Variants of a minibinder against an importin N-terminal domain

The target is the importin N-terminal domain of the probable importin-7 homolog from Dictyostelium discoideum: AEAQLQQIKVTDGYSRILLKILASNEVDISIRQGVSIFLKNMIITKWRGAEDESPITQEDAEFIKENLIDLLVH

The starting design is a 94-residue helical minibinder: MSSLEKKKKEAKEVEKELEKLRKEELLEVAKLFDKLDPDLPEAMEVAAILLVRLMDVFEGIPNIDPKKAKKAFKTLKKEVEKGIKILQKLLAEQ

A model of the two together, with the target as the first chain:
């Protein structure tokens, strides 16, 4: 399970799936909470590190920039 | 009033305070964020941290755990105030 999550982490469209989970009232809140923490760690790594091993693709990063704030206020 | 009814009432009070925070302070965060270059790492970190704090509050409310919800809300409010200051500083430096 943990290895599969790491594999998904580097796949295009990953951020779309995570944000969709966060927006879904039908997903268990404990899962949504865990996803939010996972997403935060990915964002911090991507934007502070700018390392070769960033888990977020440019397409995912652009999607996050466009949609993250909407989750806070909606 | 039973213990469960008291807990439900307290959790609902936190929910109302959360709605107010979202409409007022988080909306201000959104306005500041719209003025910033989205490639700014500090701004993205503020948004991500606030999302985590928001989910911590949602964990307490739907589980009818007012102590957890109240603690999480206090943390969220503090982080929102901190976040606004960070975003204002970034905008001034931009």
């Amino acid at each position: 399970a943990e290895a599969q999550l790491q594999q998904i982490k580097v796949t295009d469209g990953y951020s779309r799936i995570l944000l969709k989970i966060l927006a879904s009232n039908e997903v268990d809140i404990s899962i949504r909470q865990g996803v939010s923490i996972f997403l935060k760690n990915m964002i911090i790594t991507k934007w502070r590190g700018a390392e070769d091993e960033s888990p977020i693709t440019q397409e995912d990063a652009e999607f996050i920039k466009e949609n993250l704030i909407d989750l806070l206020v909606h | 009033m039973s213990s469960l009814e008291k807990k439900k009432k307290e959790a609902k009070e936190v929910e109302k305070e959360l709605e107010k925070l979202r409409k007022e302070e988080l909306l201000e965060v959104a306005k500041l964020f719209d003025k910033l270059d989205p490639d700014l790492p500090e701004a993205m970190e503020v948004a991500a941290i606030l999302l985590v704090r928001l989910m911590d509050v949602f964990e307490g409310i739907p589980n009818i755990d007012p102590k957890k919800a109240k603690k999480a809300f206090k943390t969220l409010k503090k982080e929102v105030e901190k976040g606004i200051k960070i975003l204002q500083k970034l905008l001034a430096e931009q």

The site is almost entirely helical. The target offers hydrophobic side chains, including Ile29, Trp47, Leu68, Ile69 and Leu72, among charged ones such as Arg32, Lys40, Arg48, Lys65 and Glu66. The binder meets them with its first two helices and the connecting loop.

Every structure and binding effect described here is computed, not measured. Each design mutates the template, meaning the best binder so far, and is compared with it.

The first design has valine in place of Ala30, tyrosine in place of Pro41 and methionine in place of Ala47, and is strongly disfavored by the calculation. In the template, Ala30 grazes target Ile69 and Val73, Pro41 rests on target Trp47, and Ala47 sits against target Leu68. The variant cannot be placed reliably. All three side chains grow, so crowding is a plausible cause.

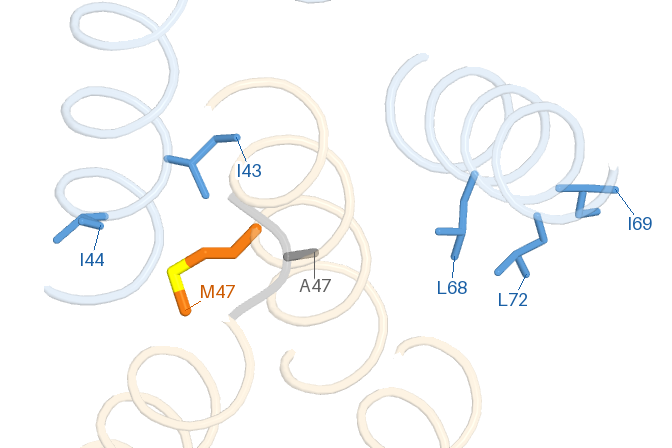
Methionine in place of Ala47 near target Leu68, Ile69 and Leu72, with the old side chain gray, the new one orange and target residues blue. Each close-up shows one of several predicted models, with close polar atoms joined by dashes; only those that persist from model to model count as bonds in the text.

Tyrosine in place of Leu26 with phenylalanine in place of Glu59 comes out behind in the prediction. Leu26 only brushes target Leu72 and Val73, while Glu59 lies against target Ile29 and Gln33. No dependable binding geometry emerges, so contacts cannot show which ring is the problem.

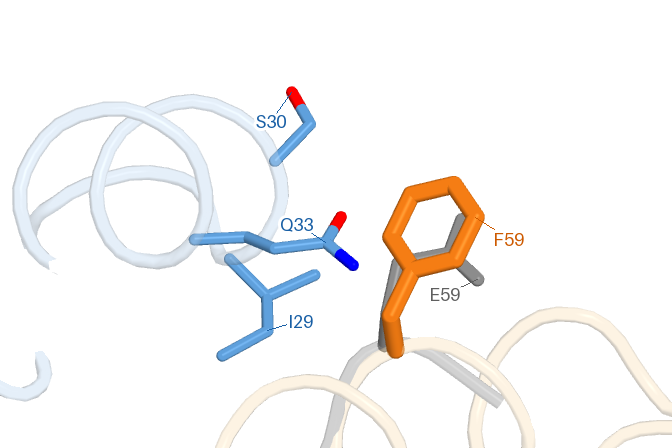
Phenylalanine in place of Glu59, with target Ile29, Ser30 and Gln33.

Tyrosine in place of Phe33, phenylalanine in place of Met44 and isoleucine in place of Ala47 are together expected to reduce affinity sharply. Phe33 covers target Ile69, and Met44 fits among target Ile43, Trp47 and Lys65. The modelled complex is again uncertain. Both designs that enlarge Ala47 fare very poorly, hinting at little room beside target Leu68, though neither isolates that mutation.

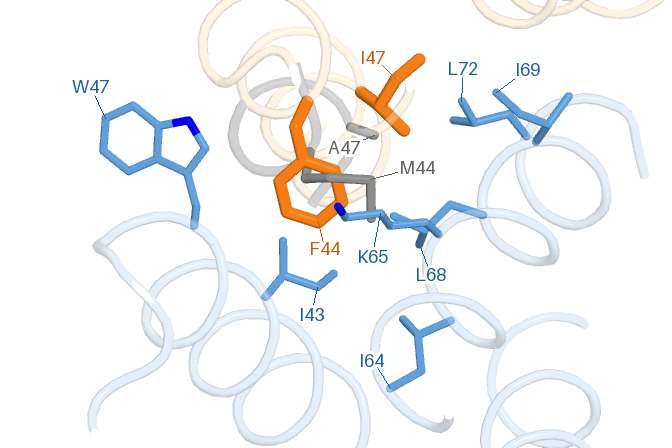
Phenylalanine in place of Met44 and isoleucine in place of Ala47, with target Ile43, Trp47, Lys65 and Leu68.

Glutamate in place of Leu27 with alanine in place of Glu59 is favored by the calculation. Glu27, on the first helix, settles against target Val73, which leucine hardly reached. Ala59, on the second, keeps the contact with target Gln33 and gives up target Ile29. Either mutation could be responsible, and both enter the template.

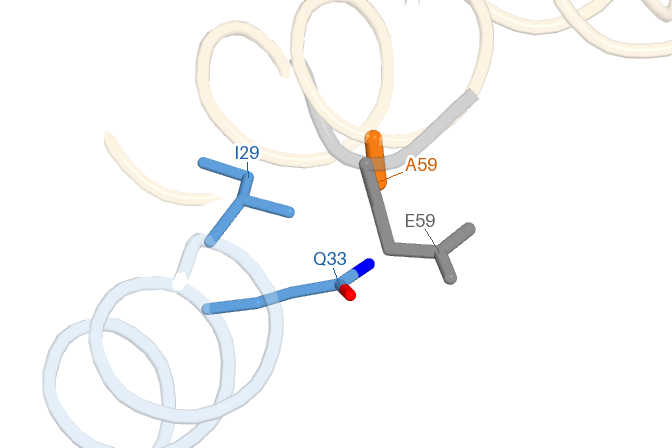
Alanine in place of Glu59, with target Ile29 and Gln33.

A design with glutamine in place of Arg22, arginine in place of Asp34 and serine in place of Asp39 comes out behind in the prediction. Arg22 hydrogen-bonds to the target backbone at Leu71 and Leu72 and leans on target His74, whereas the shorter glutamine keeps only the Leu72 bond. That loss may outweigh the new contacts of Arg34 with target Lys65 and Ile69, and of Ser39 with target Trp47.

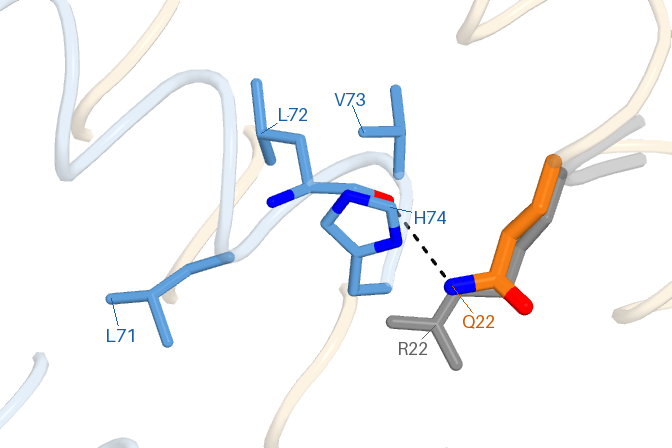
Glutamine in place of Arg22, with target Leu71 through His74.

Leucine in place of Phe33, lysine in place of Leu54 and glutamate in place of Pro62 are expected to enhance affinity greatly. Leu33 retains the packing on target Ile69 and a backbone hydrogen bond to target Lys65. Lys54 still lies on target Leu72 and adds hydrogen bonds to the target backbone at Leu71, Leu72 and His74, as suits a long chain tipped with an amine. Binder Arg22 shifts to target Val73, and Glu62 reaches target Ile29, where the template's proline has no lasting contact. The credit is not separable here, and all three are carried forward.

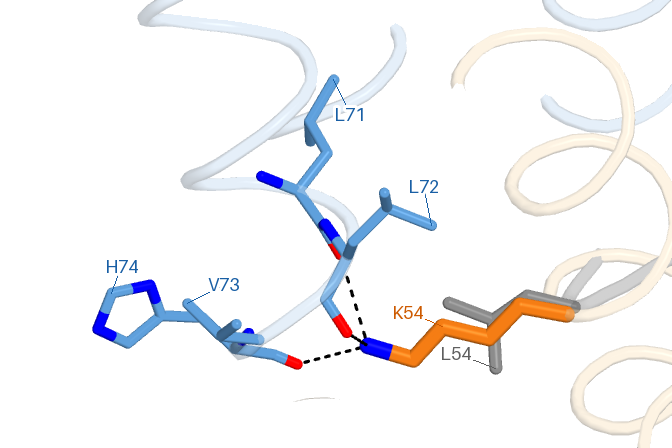
Lysine in place of Leu54, with target Leu71 through His74.

Valine in place of Arg22, asparagine in place of Pro38 and leucine in place of Asn63 leave the prediction about level. Val22 touches target Val73 without arginine's hydrogen bond. Asn38 loses target Ala61 but hydrogen-bonds to target Lys65, and Leu63 meets target Ile29. Gains and losses may cancel, and the template stays.

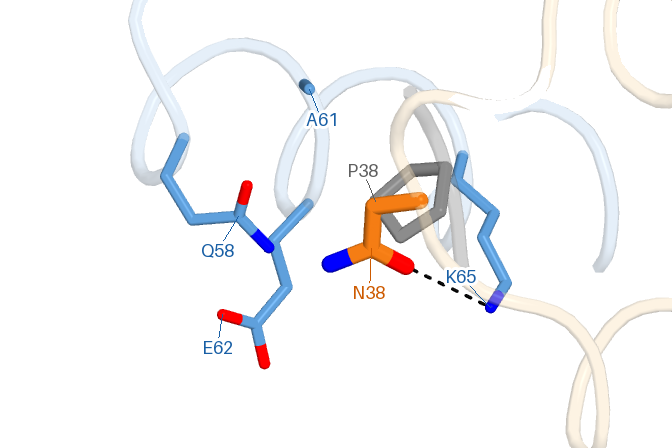
Asparagine in place of Pro38, with target Ala61, Glu62 and Lys65.

Arginine in place of Asp34, serine in place of Asp39 and valine in place of Leu91 come out ahead in the prediction, and all join the template. Position 34 trades a backbone hydrogen bond to target Lys65 for a salt bridge with target Glu66 and packing on target Ile69. Ser39 only skims target Trp47, and position 91, on the third helix, has no steady contact before or after. Elsewhere, binder Glu62 pairs with target Arg32. Reversing a negative charge beside target Glu66 is the likeliest benefit. The earlier setback with Arg34 and Ser39 may therefore reflect Gln22, although the template also differed.

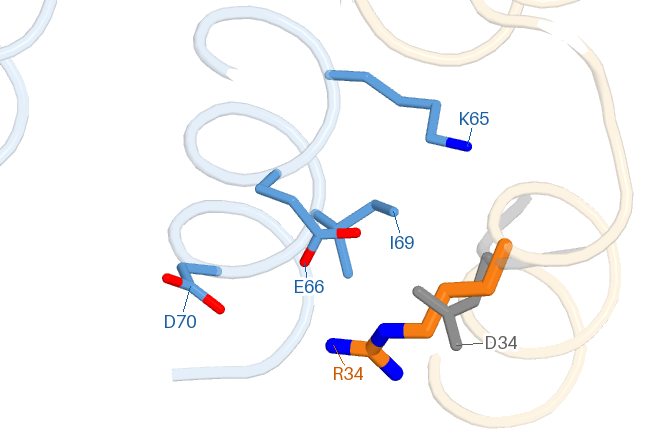
Arginine in place of Asp34, with target Lys65, Glu66, Ile69 and Asp70.

The calculation strongly disfavors a design with lysine in place of Pro38, leucine in place of Val52 and asparagine in place of Asp56. Pro38 nestles against target Ala61, Glu62 and Lys65 and makes a backbone hydrogen bond to target Trp47, but lysine keeps only a faint touch on Lys65. Leu52 still meets target Ser36, Ile37 and Lys40, and Asn56 still bonds to target Gln33. The loop mutation is thus the main suspect, though extra bulk at 52 or lost charge at 56 could contribute.

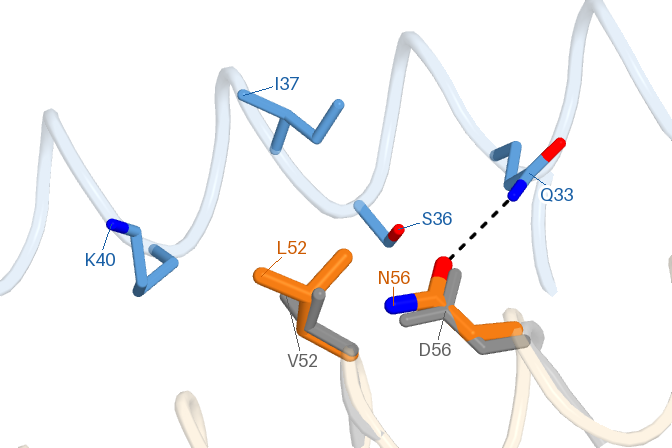
Leucine in place of Val52 and asparagine in place of Asp56, with target Gln33, Ser36, Ile37 and Lys40.

Methionine in place of Ala30, leucine in place of Pro41 and aspartate in place of Ala48 are expected to reduce affinity. Met30 gains packing on target Ile69 and Val73. Leu41 keeps target Trp47 but loses target Arg48, whose salt bridge with binder Glu45 also breaks. Asp48 stays on target Lys40 and adds target Ile43, possibly at the cost of partly burying a charge.

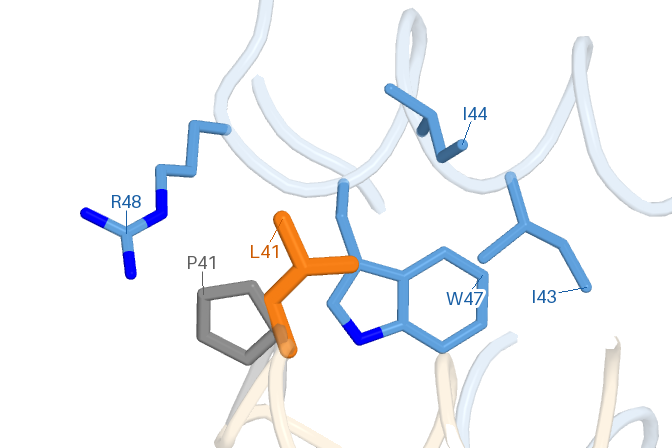
Leucine in place of Pro41, with target Ile44, Trp47 and Arg48.

With glutamate in place of Leu36, valine in place of Leu40 and tyrosine in place of Met44, the design falls behind in the prediction. Glu36 preserves a backbone hydrogen bond to target Lys65, and Val40 loses a marginal touch on target Trp47. Tyr44 holds target Trp47 and Lys65 but misses target Ile64. The rigid ring may fit less well than flexible methionine, and binder Leu33, Arg34 and Pro38 each lose a polar contact too.

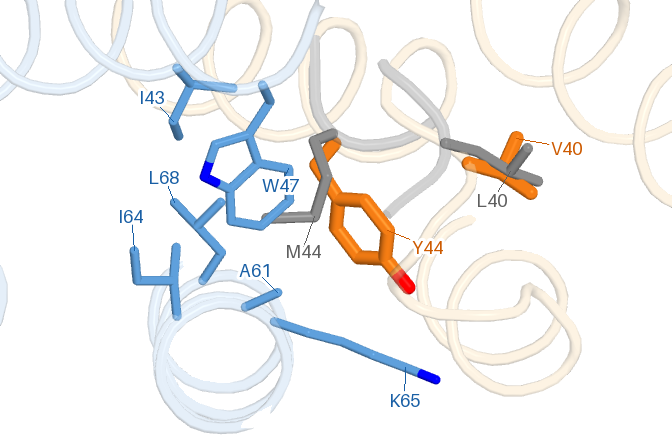
Tyrosine in place of Met44 and valine in place of Leu40, with target Trp47, Ile64 and Lys65.

Asparagine in place of Ser39, leucine in place of Met44 and phenylalanine in place of Met55 are disfavored by the calculation. Asn39 gains a hydrogen bond to target Gln58, while Leu44, like tyrosine, misses target Ile64. Where Met55 touches only target Arg32, phenylalanine also spreads over target Leu22, Ile29 and Gln33, but binder Glu62 loses its salt bridge to that arginine. Binder Pro38 and Pro41 both let go of target Trp47. These losses apparently outweigh the added packing.

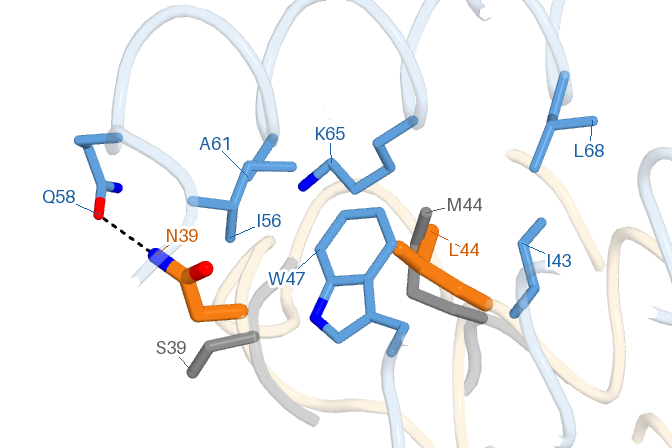
Leucine in place of Met44 and asparagine in place of Ser39, with target Trp47, Gln58 and Lys65.

Leucine in place of Ser39 with tyrosine in place of Pro41 makes little predicted difference and is not kept. Leu39 reaches target Gln58. Tyr41 keeps proline's partners, adds target Ile44 and hydrogen-bonds to target Arg48, while binder Glu45 loses its packing on the former and its salt bridge to the latter. This looks like an even exchange, and suggests that tyrosine alone does not explain the first design's result.

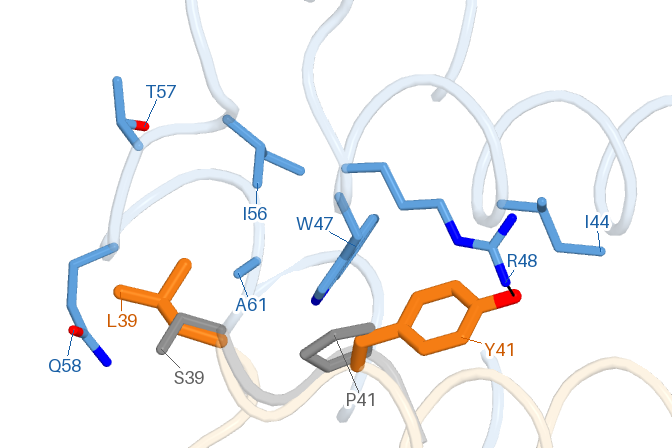
Tyrosine in place of Pro41 and leucine in place of Ser39, with target Ile44, Trp47, Arg48 and Gln58.

Glutamine in place of Glu27 with leucine in place of Lys54 is neither favored nor disfavored by the calculation, so the template stands. Gln27 still rests on target Val73. Leu54 keeps the packing on target Leu72 without lysine's hydrogen bonds, and binder Arg22 returns to the target backbone at Leu71 and Leu72, perhaps compensating.

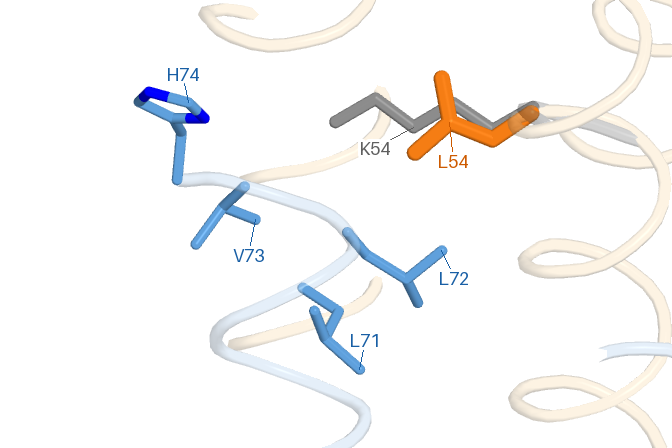
Leucine in place of Lys54, with target Leu71 through His74.

Asparagine in place of Ser39 and phenylalanine in place of Asn63 leave expected affinity about the same, and neither is adopted. Asn39 again bonds to target Gln58. Phe63 covers target Ile29, which asparagine scarcely reached, but binder Glu62 loses both that residue and target Arg32. One neighbor seems simply to replace the other.

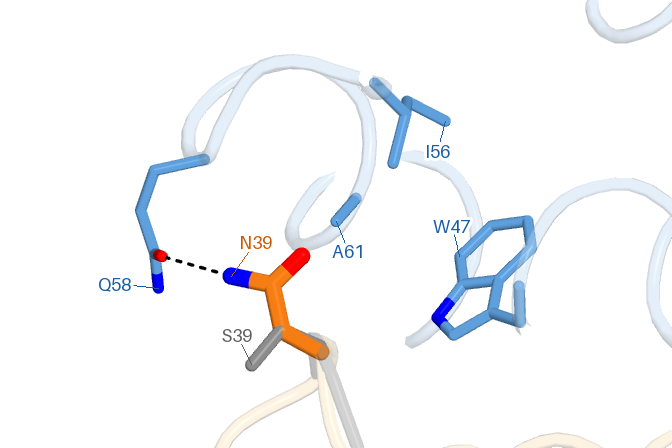
Asparagine in place of Ser39, with target Trp47 and Gln58.

Alanine in place of Pro38, alanine in place of Pro41 and leucine in place of Lys54 come out roughly even in the prediction, leaving the template unchanged. Both alanines reproduce the prolines' contacts, including those with target Trp47, so the rings appear dispensable. Binder Arg22 again takes over backbone bonds lost with lysine. Two neutral returns to Leu54 suggest that the earlier large gain did not rest on Lys54 alone.

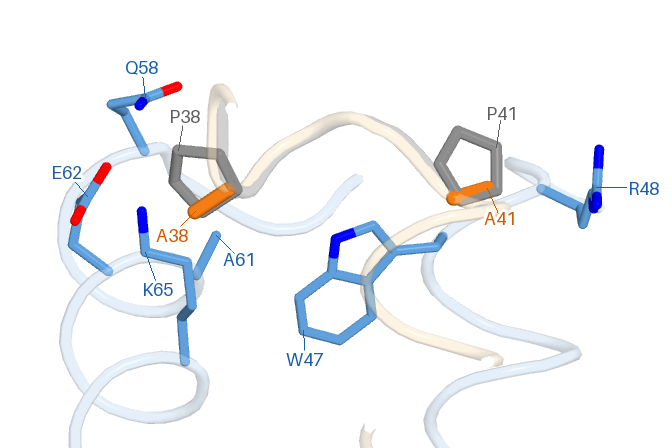
Alanines in place of Pro38 and Pro41, with target Trp47, Arg48, Ala61, Glu62 and Lys65.

The best design carries Glu27, Leu33, Arg34, Ser39, Lys54, Ala59, Glu62 and Val91. It comes out far ahead of the start in the prediction, with a confidently modelled interface: MSSLEKKKKEAKEVEKELEKLRKEELEEVAKLLRKLDPSLPEAMEVAAILLVRKMDVFAGIENIDPKKAKKAFKTLKKEVEKGIKILQKLVAEQ

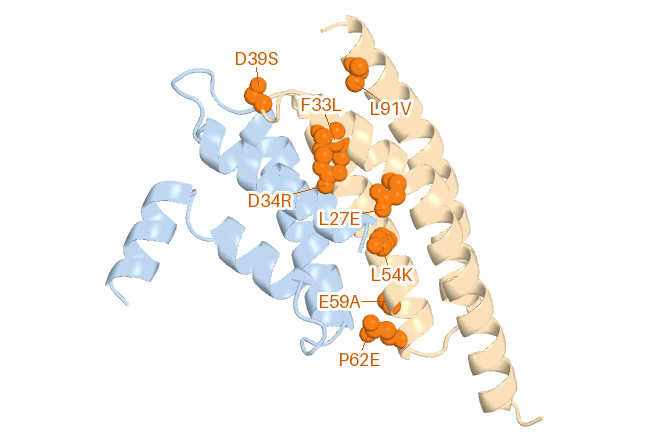
The whole final complex, with the target pale blue, the binder pale orange and side chains that differ from the start as orange spheres.

What this target wants is inferred from mutations made in groups. On the binder's first helix, the predictions favor Leu33 against target Ile69 and a positive Arg34 beside target Glu66. They favor a long hydrogen-bond donor, binder Arg22 or Lys54, at the target backbone from Leu71 to His74. Around target Trp47, compact proline or alanine suits binder positions 38 and 41, although 41 can also accept tyrosine, and flexible methionine suits 44. Along the second helix, the preferred design keeps Ala47 and Ala48 small and pairs Glu45 and Glu62 with target Arg48 and Arg32, respectively.

The predictions argue against bulk at binder position 47, lysine at 38, aspartate at 48, and aromatic or branched replacements for Met44. They show no advantage for added packing that comes at the expense of an existing salt bridge.